Interviewer: The target is an ArsR family transcriptional regulator from Betaproteobacteria, possibly just one domain of it: MSTSCCDPQAPIEVPALSEEQIALMCKALGHPARLRLFKHLAQFGQCYFGSLADILPLAPSTISKHVTILREAGLISGASDEQRMCYCVERERFALLQLALGGI

The starting binder is a nanobody: QVKLQESGGGLVQPGGSLRLSCASSVPVSSIFDMGWYRQAPGKQRELVAGIYNSGSTYYADSVKGRFTISRDDAKNTVFLQMNSLTTEDTAVYYCNAILRRGGRVGSYWGQGTQVTVSS

Predicted complex (target, then binder):
């Protein structure tokens, strides 16, 4: 079975974000640890969970909580890859957030 | 009306190099990021490399150190320099762009260019 850690989604167009969704994303990024995790994922394309643990001086359970907050906000996606969790940026939703914030 | 046109694919021996180009019909200023993905027969399409409008780059682990993505803003073109190629790099390579369309965002794909690494 061929697996890609973060398979590209192929939506033609992604709907605009509601104010509630924008607020949730901003809240998720409004923590130094989560901002650092998100920036790392954006710079490296994709990471397995173990690699994320090397970025922050935090317990694995704490890193997992931060990852969950980012995932539930829709800023990153996760997938199982041979019994490992890997994560990558939701590129279209991140672009929508940038567009929304740029228009304030 | 958005068009992405890939070029530069072909047949190359292991250890060889190729340079892919992706020309965009829209100005780079309207693009959030551009990148390269690849799909081998029977496999899912996977990230190869990308470049944000800021100039920051990102790479799949499997190509780090061998591939370099770059952008020429004057030509609205993104390049992928592929060195030290192996048979595992054989795939159709697709250009992708995330760009603004009014208050929305769209993801657009080129037609693909075949890269074959074979002795």
């Amino acid at each position: 079975m061929s697996t890609s850690c973060c398979d590209p989604q192929a939506p033609i167009e992604v709907p605009a974000l509601s104010e509630e969704q924008i607020a949730l994303m901003c809240k998720a990024l409004g923590h130094p640890a989560r901002l650092r995790l998100f920036k790392h994922l954006a710079q490296f394309g994709q990471c397995y969970f173990g690699s994320l643990a090397d970025i922050l001086p935090l317990a694995p359970s704490t890193i997992s909580k931060h990852v969950t907050i980012l995932r539930e906000a829709g800023l990153i996606s996760g997938a199982s890859d041979e019994q490992r969790m890997c994560y990558c940026v939701e590129r279209e939703r991140f672009a929508l957030l940038q567009l929304a914030l740029g228009g304030i | 009306q958005v068009k992405l046109q890939e070029s530069g694919g072909g047949l190359v021996q292991p250890g060889g190099s190729l340079r892919l180009s992706c020309a965009s019909s829209v100005p780079v200023s309207s693009i959030f990021d551009m990148g390269w993905y690849r799909q081998a027969p029977g496999k899912q399409r996977e990230l190869v490399a990308g470049i944000y409008n800021s100039g920051s780059t990102y790479y799949a682990d499997s190509v780090k150190g061998r591939f370099t993505i770059s952008r020429d803003d004057a030509k609205n073109t993104v390049f992928l320099q592929m060195n030290s190629l192996t048979t595992e790099d054989t795939a159709v390579y697709y250009c992708n762009a995330i760009l603004r369309r009014g208050g929305r965002v769209g993801s657009y794909w080129g037609q693909g260019t075949q890269v074959t690494v074979s002795s």

Numbering runs sequentially along each chain. Where do the two meet?

Designer: Mainly along a target helix bearing Arg91, Glu92, Ala95, Leu96, Gln98 and Leu99. The nanobody's CDR3 also pairs with the target strand from Ile12 to Val14, while its framework and CDR2 reach the region around target Phe44 and Gly45. All the structures and outcomes here are computed predictions, untested by experiment.

Interviewer: What happens with Asp33Leu/Val105Ile/Ser107Asp in the nanobody?

Designer: Asp33, in CDR1, forms a salt bridge with target Arg91. In CDR3, Val105 and Ser107 make backbone hydrogen bonds to the target strand and lean against the helix. This mutant is expected to be a weaker binder than the start. It has no reliable pose, and the three substitutions' effects cannot be separated.

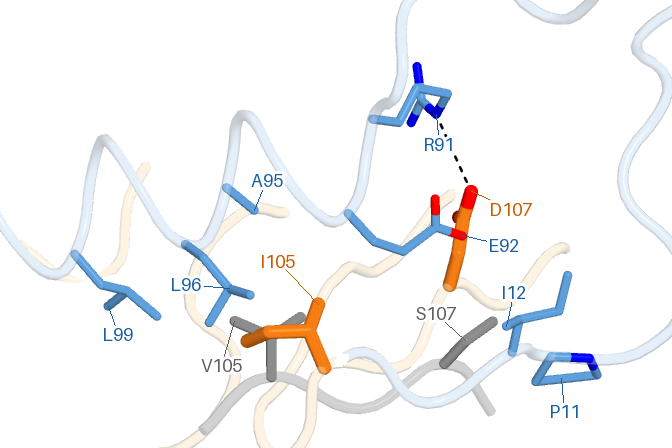
Val105Ile and Ser107Asp near target Ile12, Glu92 and Leu96, with old side chains gray, new ones orange and target residues blue. In every panel, a dashed line is a polar contact in that particular model; some don't hold up in repeat predictions, and the text doesn't count them.

Interviewer: And Asp33Glu alone?

Designer: That lengthens the acid paired with target Arg91 by one carbon. A stronger binder is expected, and it becomes the best design so far. Surprisingly, Glu33 keeps no steady target contact. The pose shifts: nanobody Tyr52 leaves target Ala42, while framework Tyr37 and Arg45 engage target Gly45, the arginine through a backbone hydrogen bond. The gain may come from this repositioning.

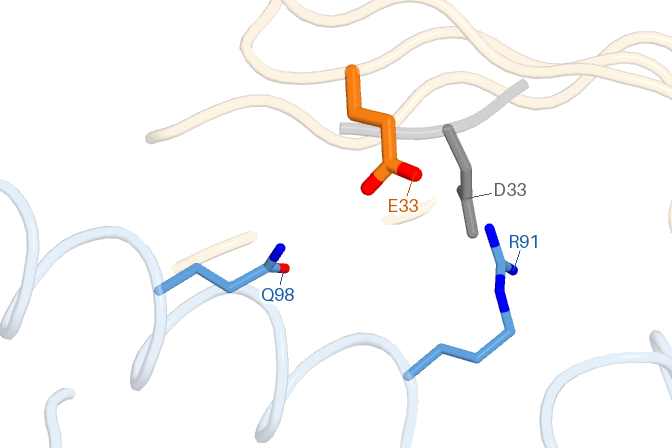
Asp33Glu with target Arg91 and Gln98.

Interviewer: Keeping Glu33, what does Val105Trp do?

Designer: Val105 bonds to the backbone of target Val14, and its side chain rests against Glu92 and Leu96. With tryptophan, the nanobody is expected to be a much weaker binder. No convincing pose emerges, perhaps because the rigid double ring cannot fit between strand and helix.

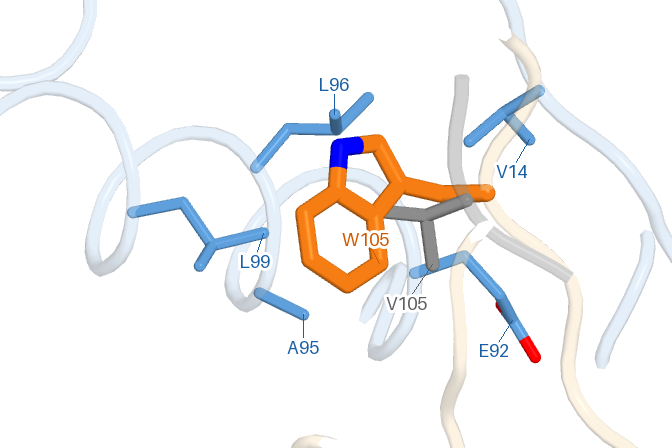
Val105Trp, overlaid on the earlier pose, with target Val14, Glu92 and Leu96.

Interviewer: What about Tyr52Gly, in CDR2?

Designer: In the shifted pose, Tyr52 hydrogen-bonds to target Gln98. The mutant is expected to be a far weaker binder than the best design so far, and its placement is uncertain. Glycine removes both ring and hydroxyl, and may also loosen the loop.

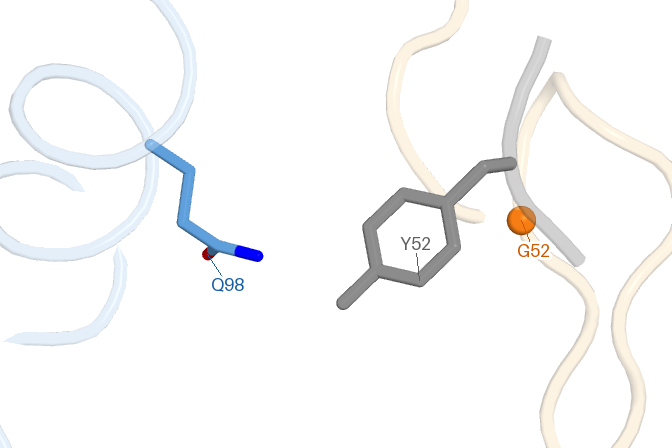
Tyr52Gly with target Gln98.

Interviewer: How does Gly103Asp fare?

Designer: Gly103, in CDR3, only grazes target Pro15, Ala16 and Leu96. Predicted binding is essentially unchanged, so glycine stays. The aspartate rests against Ala16, and nanobody Glu33 gains a salt bridge to target Arg91, but nanobody Arg45 loses its hold on target Gly45 and Gln46. These changes may cancel out.

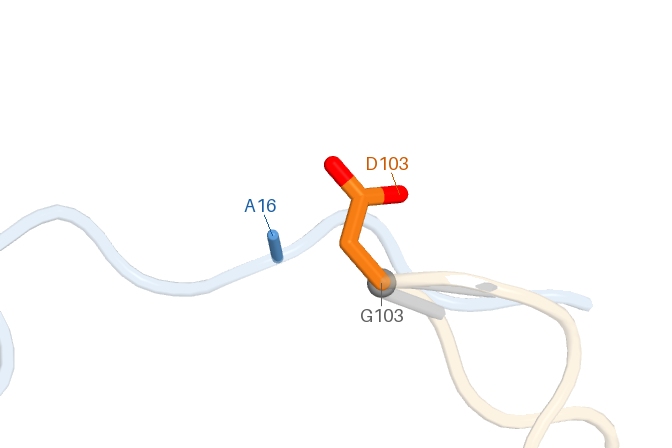
Gly103Asp with target Ala16.

Interviewer: And Phe32Ser/Asn96Ser/Gly106Leu?

Designer: Phe32, in CDR1, covers target Ala95, Gln98 and Leu99. In CDR3, Asn96 hydrogen-bonds to target Arg91, and Gly106 brushes Ile12 and Glu13. Together these substitutions are expected to give a much weaker binder, with no dependable pose. Losing the aromatic cover on the helix could be costly, though either other change could matter as much.

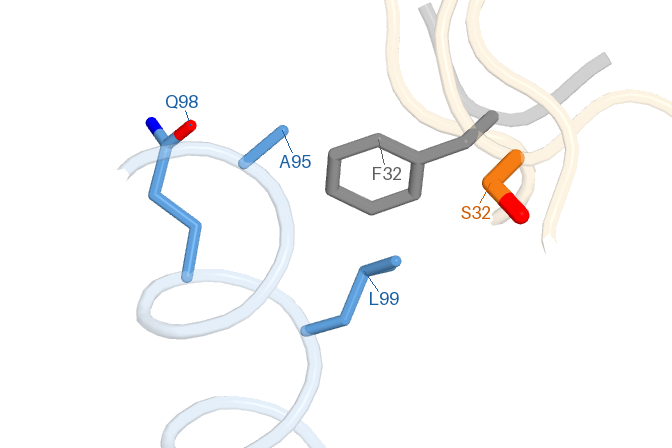
Phe32Ser with target Ala95, Gln98 and Leu99.

Interviewer: What comes of Arg101Ser/Val105Ile/Ser107Tyr?

Designer: All three lie in CDR3. Arg101 forms a salt bridge with target Glu13, Val105 sits between strand and helix, and Ser107 hydrogen-bonds to Glu92 and the Ile12 backbone. The expectation is a far weaker binder. Without a trustworthy pose, lost charge pairing and crowding beside the strand are both just possibilities.

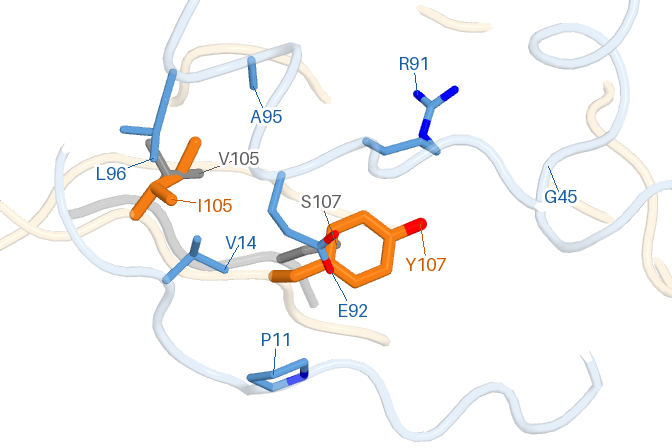
Val105Ile and Ser107Tyr near target Val14, Arg91 and Glu92.

Interviewer: What about the neighboring arginine, with Arg100Gly?

Designer: Arg100 lies against target Leu99. This mutant is expected to be a much weaker binder, and it finds no clear position on the target. Arginine's long carbon stem can cover a hydrophobic side chain, and glycine may sacrifice both that cover and the shape of CDR3.

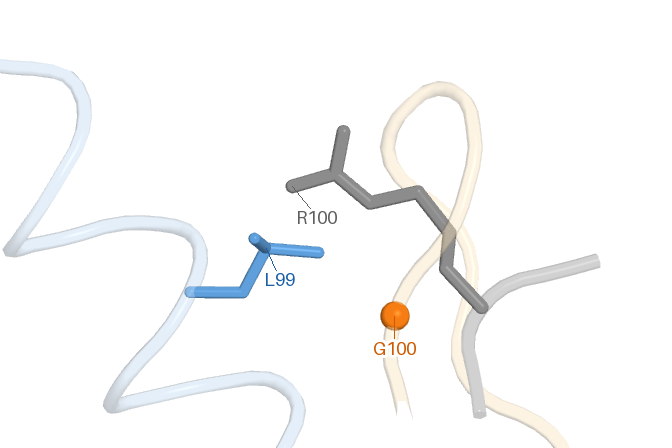
Arg100Gly with target Leu99.

Interviewer: How about Gly103Asn/Val105Leu/Ser107Asp?

Designer: Gly103 skims the target near Ala16, while Val105 and Ser107 pair with the strand and both touch Glu92. A far weaker binder is expected, with no settled pose. An aspartate at 107 might repel target Glu92, but this mutant does not isolate that effect.

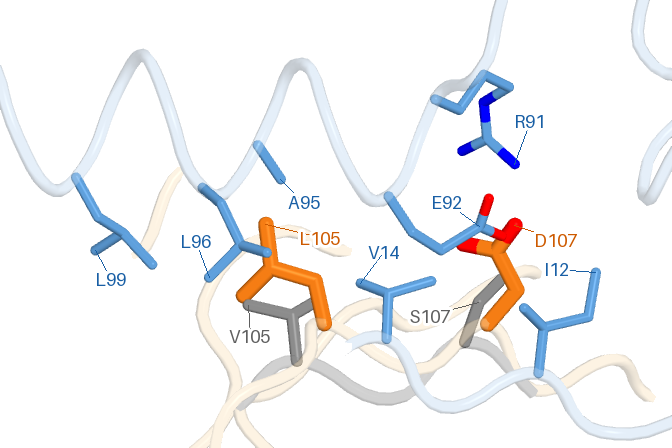
Val105Leu and Ser107Asp, overlaid on the earlier pose, near target Ile12, Val14 and Glu92.

Interviewer: And Val105Tyr?

Designer: It replaces the small branched side chain beside target Glu92 and Leu96 with a phenol ring. The result is expected to be a much weaker binder. The pose is unresolved, and as with tryptophan, I suspect a stiff aromatic group is hard to accommodate.

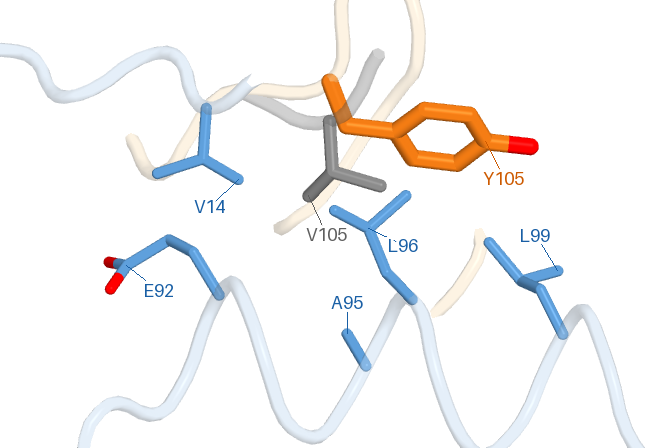
Val105Tyr, overlaid on the earlier pose, with target Val14, Glu92 and Leu96.

Interviewer: What does Val105Met do?

Designer: The same valine, touching target Val14, Glu92 and Leu96, gives way to an unbranched chain. This is expected to be a stronger binder, and it is now the best design so far. Met105 preserves those contacts and also reaches Ala95 and Leu99, probably because it can bend along the helix's nonpolar surface. Elsewhere, nanobody Arg104 settles against target Glu13, although Arg100 leaves Leu99 and Ser107 loses its hydrogen bonds.

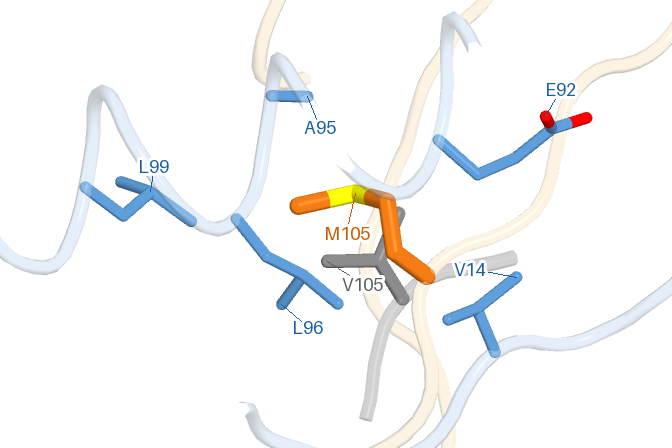
Val105Met with target Val14, Glu92, Ala95, Leu96 and Leu99.

Interviewer: With Glu33 and Met105 in place, what about Gly106Ser?

Designer: Gly106 makes only glancing contact with target Ile12 and Glu92. Serine is expected to make a weaker binder. Yet it touches Glu13, while nanobody Arg100 regains target Leu99 and Ser107 regains its hydrogen bond to Glu92. The contacts don't explain the decline; the loop may need glycine's backbone freedom.

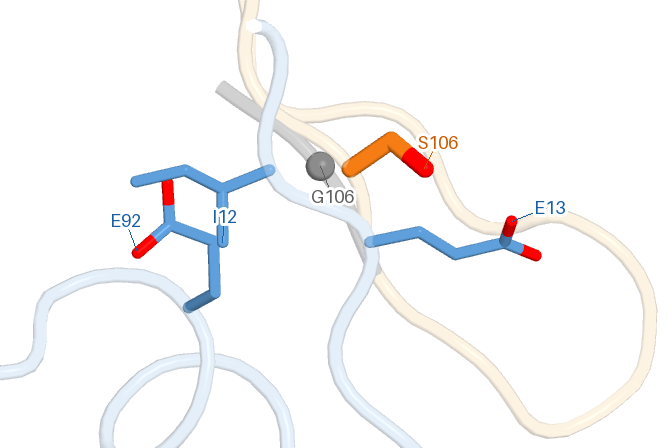
Gly106Ser with target Ile12, Glu13 and Glu92.

Interviewer: And Ile98Asn/Arg104Lys/Ser107Thr?

Designer: In CDR3, Ile98 touches target Arg91, and Ser107 touches Glu92. Arg104 runs along target Glu13, Val14 and Pro15, hydrogen-bonding to the Glu13 backbone. The mutant is expected to be a far weaker binder, with no credible pose. Lysine keeps the charge but lacks arginine's flat, hydrogen-bonding head, which is one possible cause among three substitutions.

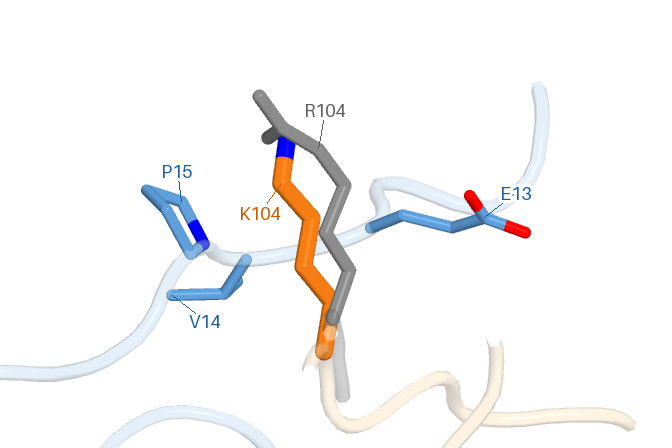
Arg104Lys, overlaid on the earlier pose, with target Glu13, Val14 and Pro15.

Interviewer: What happens with Met105Gln?

Designer: Met105 contacts target Glu92, Ala95, Leu96 and Leu99, besides bonding to the Val14 backbone. With glutamine, a much weaker binder is expected, and no firm pose is found. Glutamine has similar length and flexibility but a polar tip, so this spot appears to need hydrophobic character as well as fit.

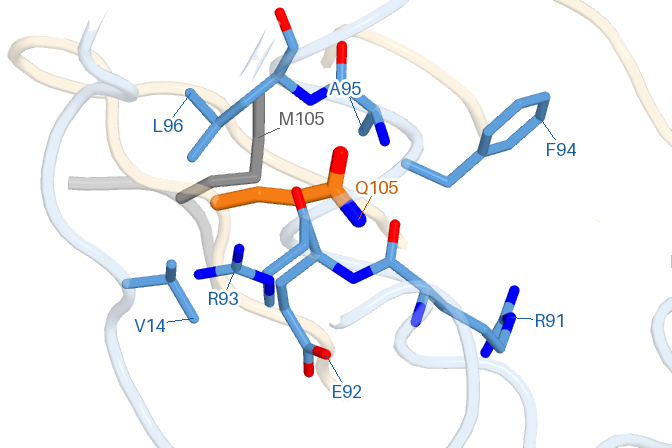
Met105Gln, overlaid on the earlier pose, near target Val14, Ala95 and Leu96.

Interviewer: How does Phe32Trp compare?

Designer: It enlarges the ring lying over target Ala95, Gln98 and Leu99. That is expected to produce a far weaker binder than the best design so far. The pose is doubtful, but the result suggests that being aromatic is not enough and size matters too.

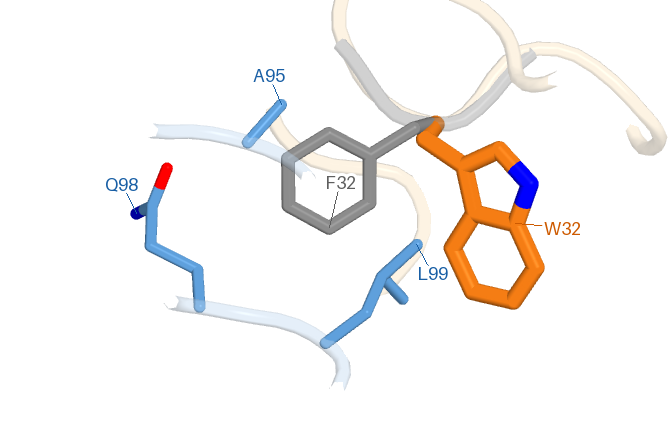
Phe32Trp, overlaid on the earlier pose, with target Ala95, Gln98 and Leu99.

Interviewer: And Phe32Tyr/Gly106Glu/Ser107Ile?

Designer: Phe32 covers that same helical patch, Gly106 grazes target Ile12 and Glu92, and Ser107 rests against Glu92. This combination is expected to be a much weaker binder, and it cannot be placed reliably. Every substitution adds bulk, and Glu106 brings negative charge near target Glu13 and Glu92, so several causes are plausible.

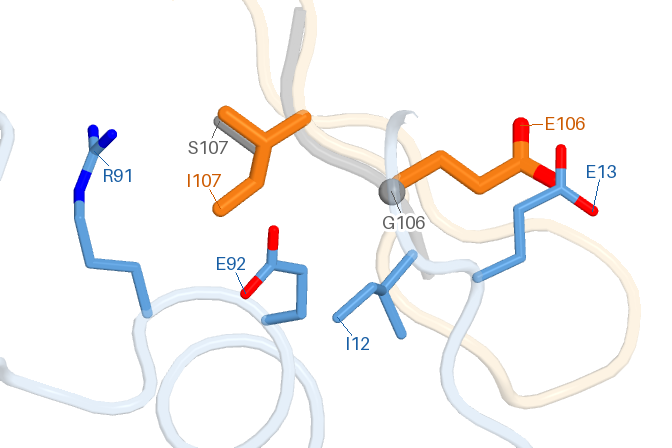
Ser107Ile and Gly106Glu, overlaid on the earlier pose, with target Ile12, Glu13, Arg91 and Glu92.

Interviewer: What about Asn53Asp/Ile98Leu/Gly103Asp?

Designer: Asn53, in CDR2, has no lasting target contact. Ile98 touches target Arg91, and Gly103 brushes Val14, Pro15 and Ala16. The mutant is expected to be a stronger binder and takes over as the best design so far. Leu98 lies against Glu92 and Asp103 against Ala16, while Asp53 remains uninvolved. Nanobody Arg104 gains a salt bridge to target Glu13, Ser107 recovers its backbone bond to Ile12, and Arg100 touches Leu99 as Met105 releases it. CDR3 may be better seated, but no single substitution can take the credit; Gly103Asp alone is neutral in the earlier background.

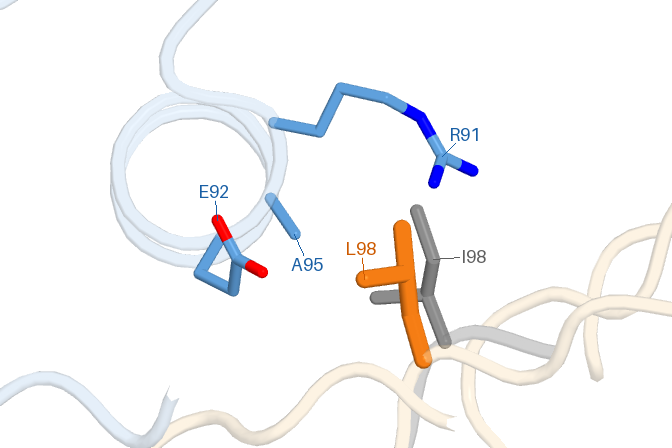
Ile98Leu with target Arg91, Glu92 and Ala95.

Interviewer: Carrying those three forward, what does Tyr52Trp/Asn96Lys/Asp103Glu do?

Designer: Tyr52 hydrogen-bonds to target Gln98, Asn96 does so to Arg91, and Asp103 touches Ala16. The expected outcome is a far weaker binder, lacking a well-defined pose. Lysine could repel Arg91, and tryptophan lacks the tyrosine hydroxyl, though their effects cannot be told apart.

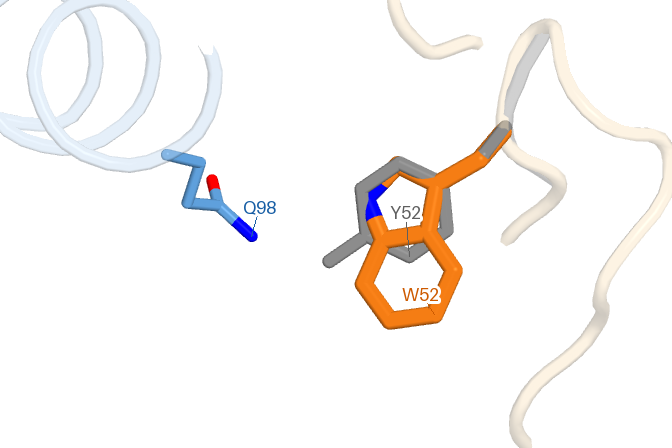
Tyr52Trp, overlaid on the earlier pose, with target Gln98.

Interviewer: And Tyr52Phe?

Designer: That removes only the hydroxyl from the tyrosine bonded to target Gln98. It is expected to be a weaker binder. Phe52 scarcely reaches Gln98, nanobody Arg45 and Arg104 lose hydrogen bonds to the target backbone, and framework Trp109 trades target Gly45 for Pro8. The hydroxyl seems to help hold the pose, and the steeper decline with glycine suggests the ring contributes too.

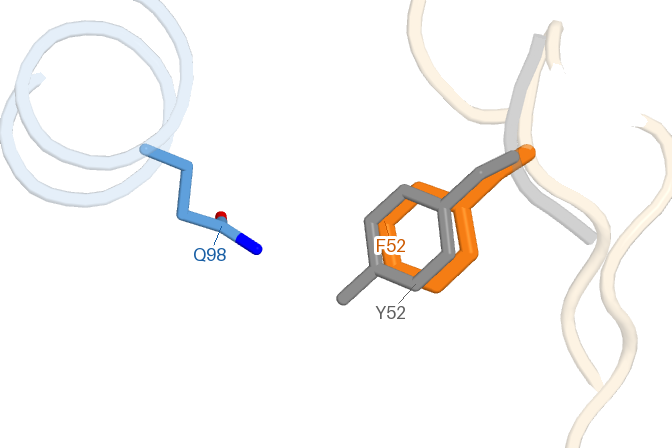
Tyr52Phe with target Gln98.

Interviewer: Which design comes out best overall?

Designer: The one carrying Asp33Glu/Asn53Asp/Ile98Leu/Gly103Asp/Val105Met. It is expected to be a much stronger binder than the start, though confidence in its predicted interface is only moderate. Its sequence is: QVKLQESGGGLVQPGGSLRLSCASSVPVSSIFEMGWYRQAPGKQRELVAGIYDSGSTYYADSVKGRFTISRDDAKNTVFLQMNSLTTEDTAVYYCNALLRRGDRMGSYWGQGTQVTVSS

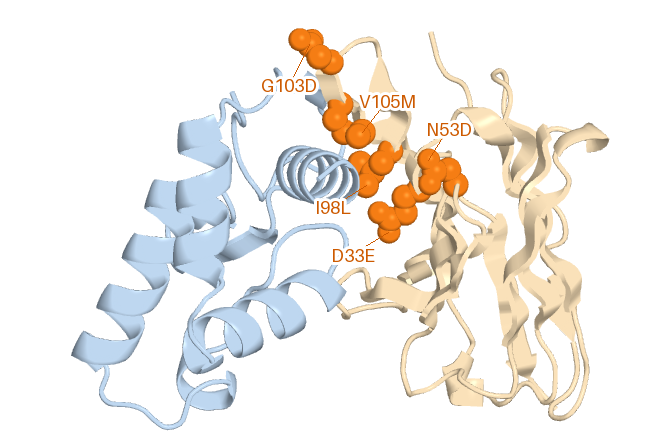
The final complex, with the target pale blue, the binder pale orange and side chains that differ from the start as orange spheres.

Interviewer: So what does this target want from a binder?

Designer: The predictions favor nonpolar cover for the target helix around Ala95, Leu96 and Leu99, supplied by nanobody Phe32, the stem of Arg100 and a flexible methionine at 105. They also favor a CDR3 that pairs with the target strand through the backbones of 105 and 107, with glycine between them and arginines at 101 and 104 meeting target Glu13.

Hydrogen bonds complete the site: nanobody Tyr52 to target Gln98, Tyr37 and Asn96 to target Arg91, and the framework to the backbone around target Gly45. Glutamate is favored over aspartate at 33, apparently through the pose it allows.

The substitutions to avoid are large rings or glutamine at 105, tryptophan at 32, glycine at 100, serine at 106, and loss of the tyrosine at 52. Replacing Ser107 also looks risky, although that evidence comes only from combined substitutions.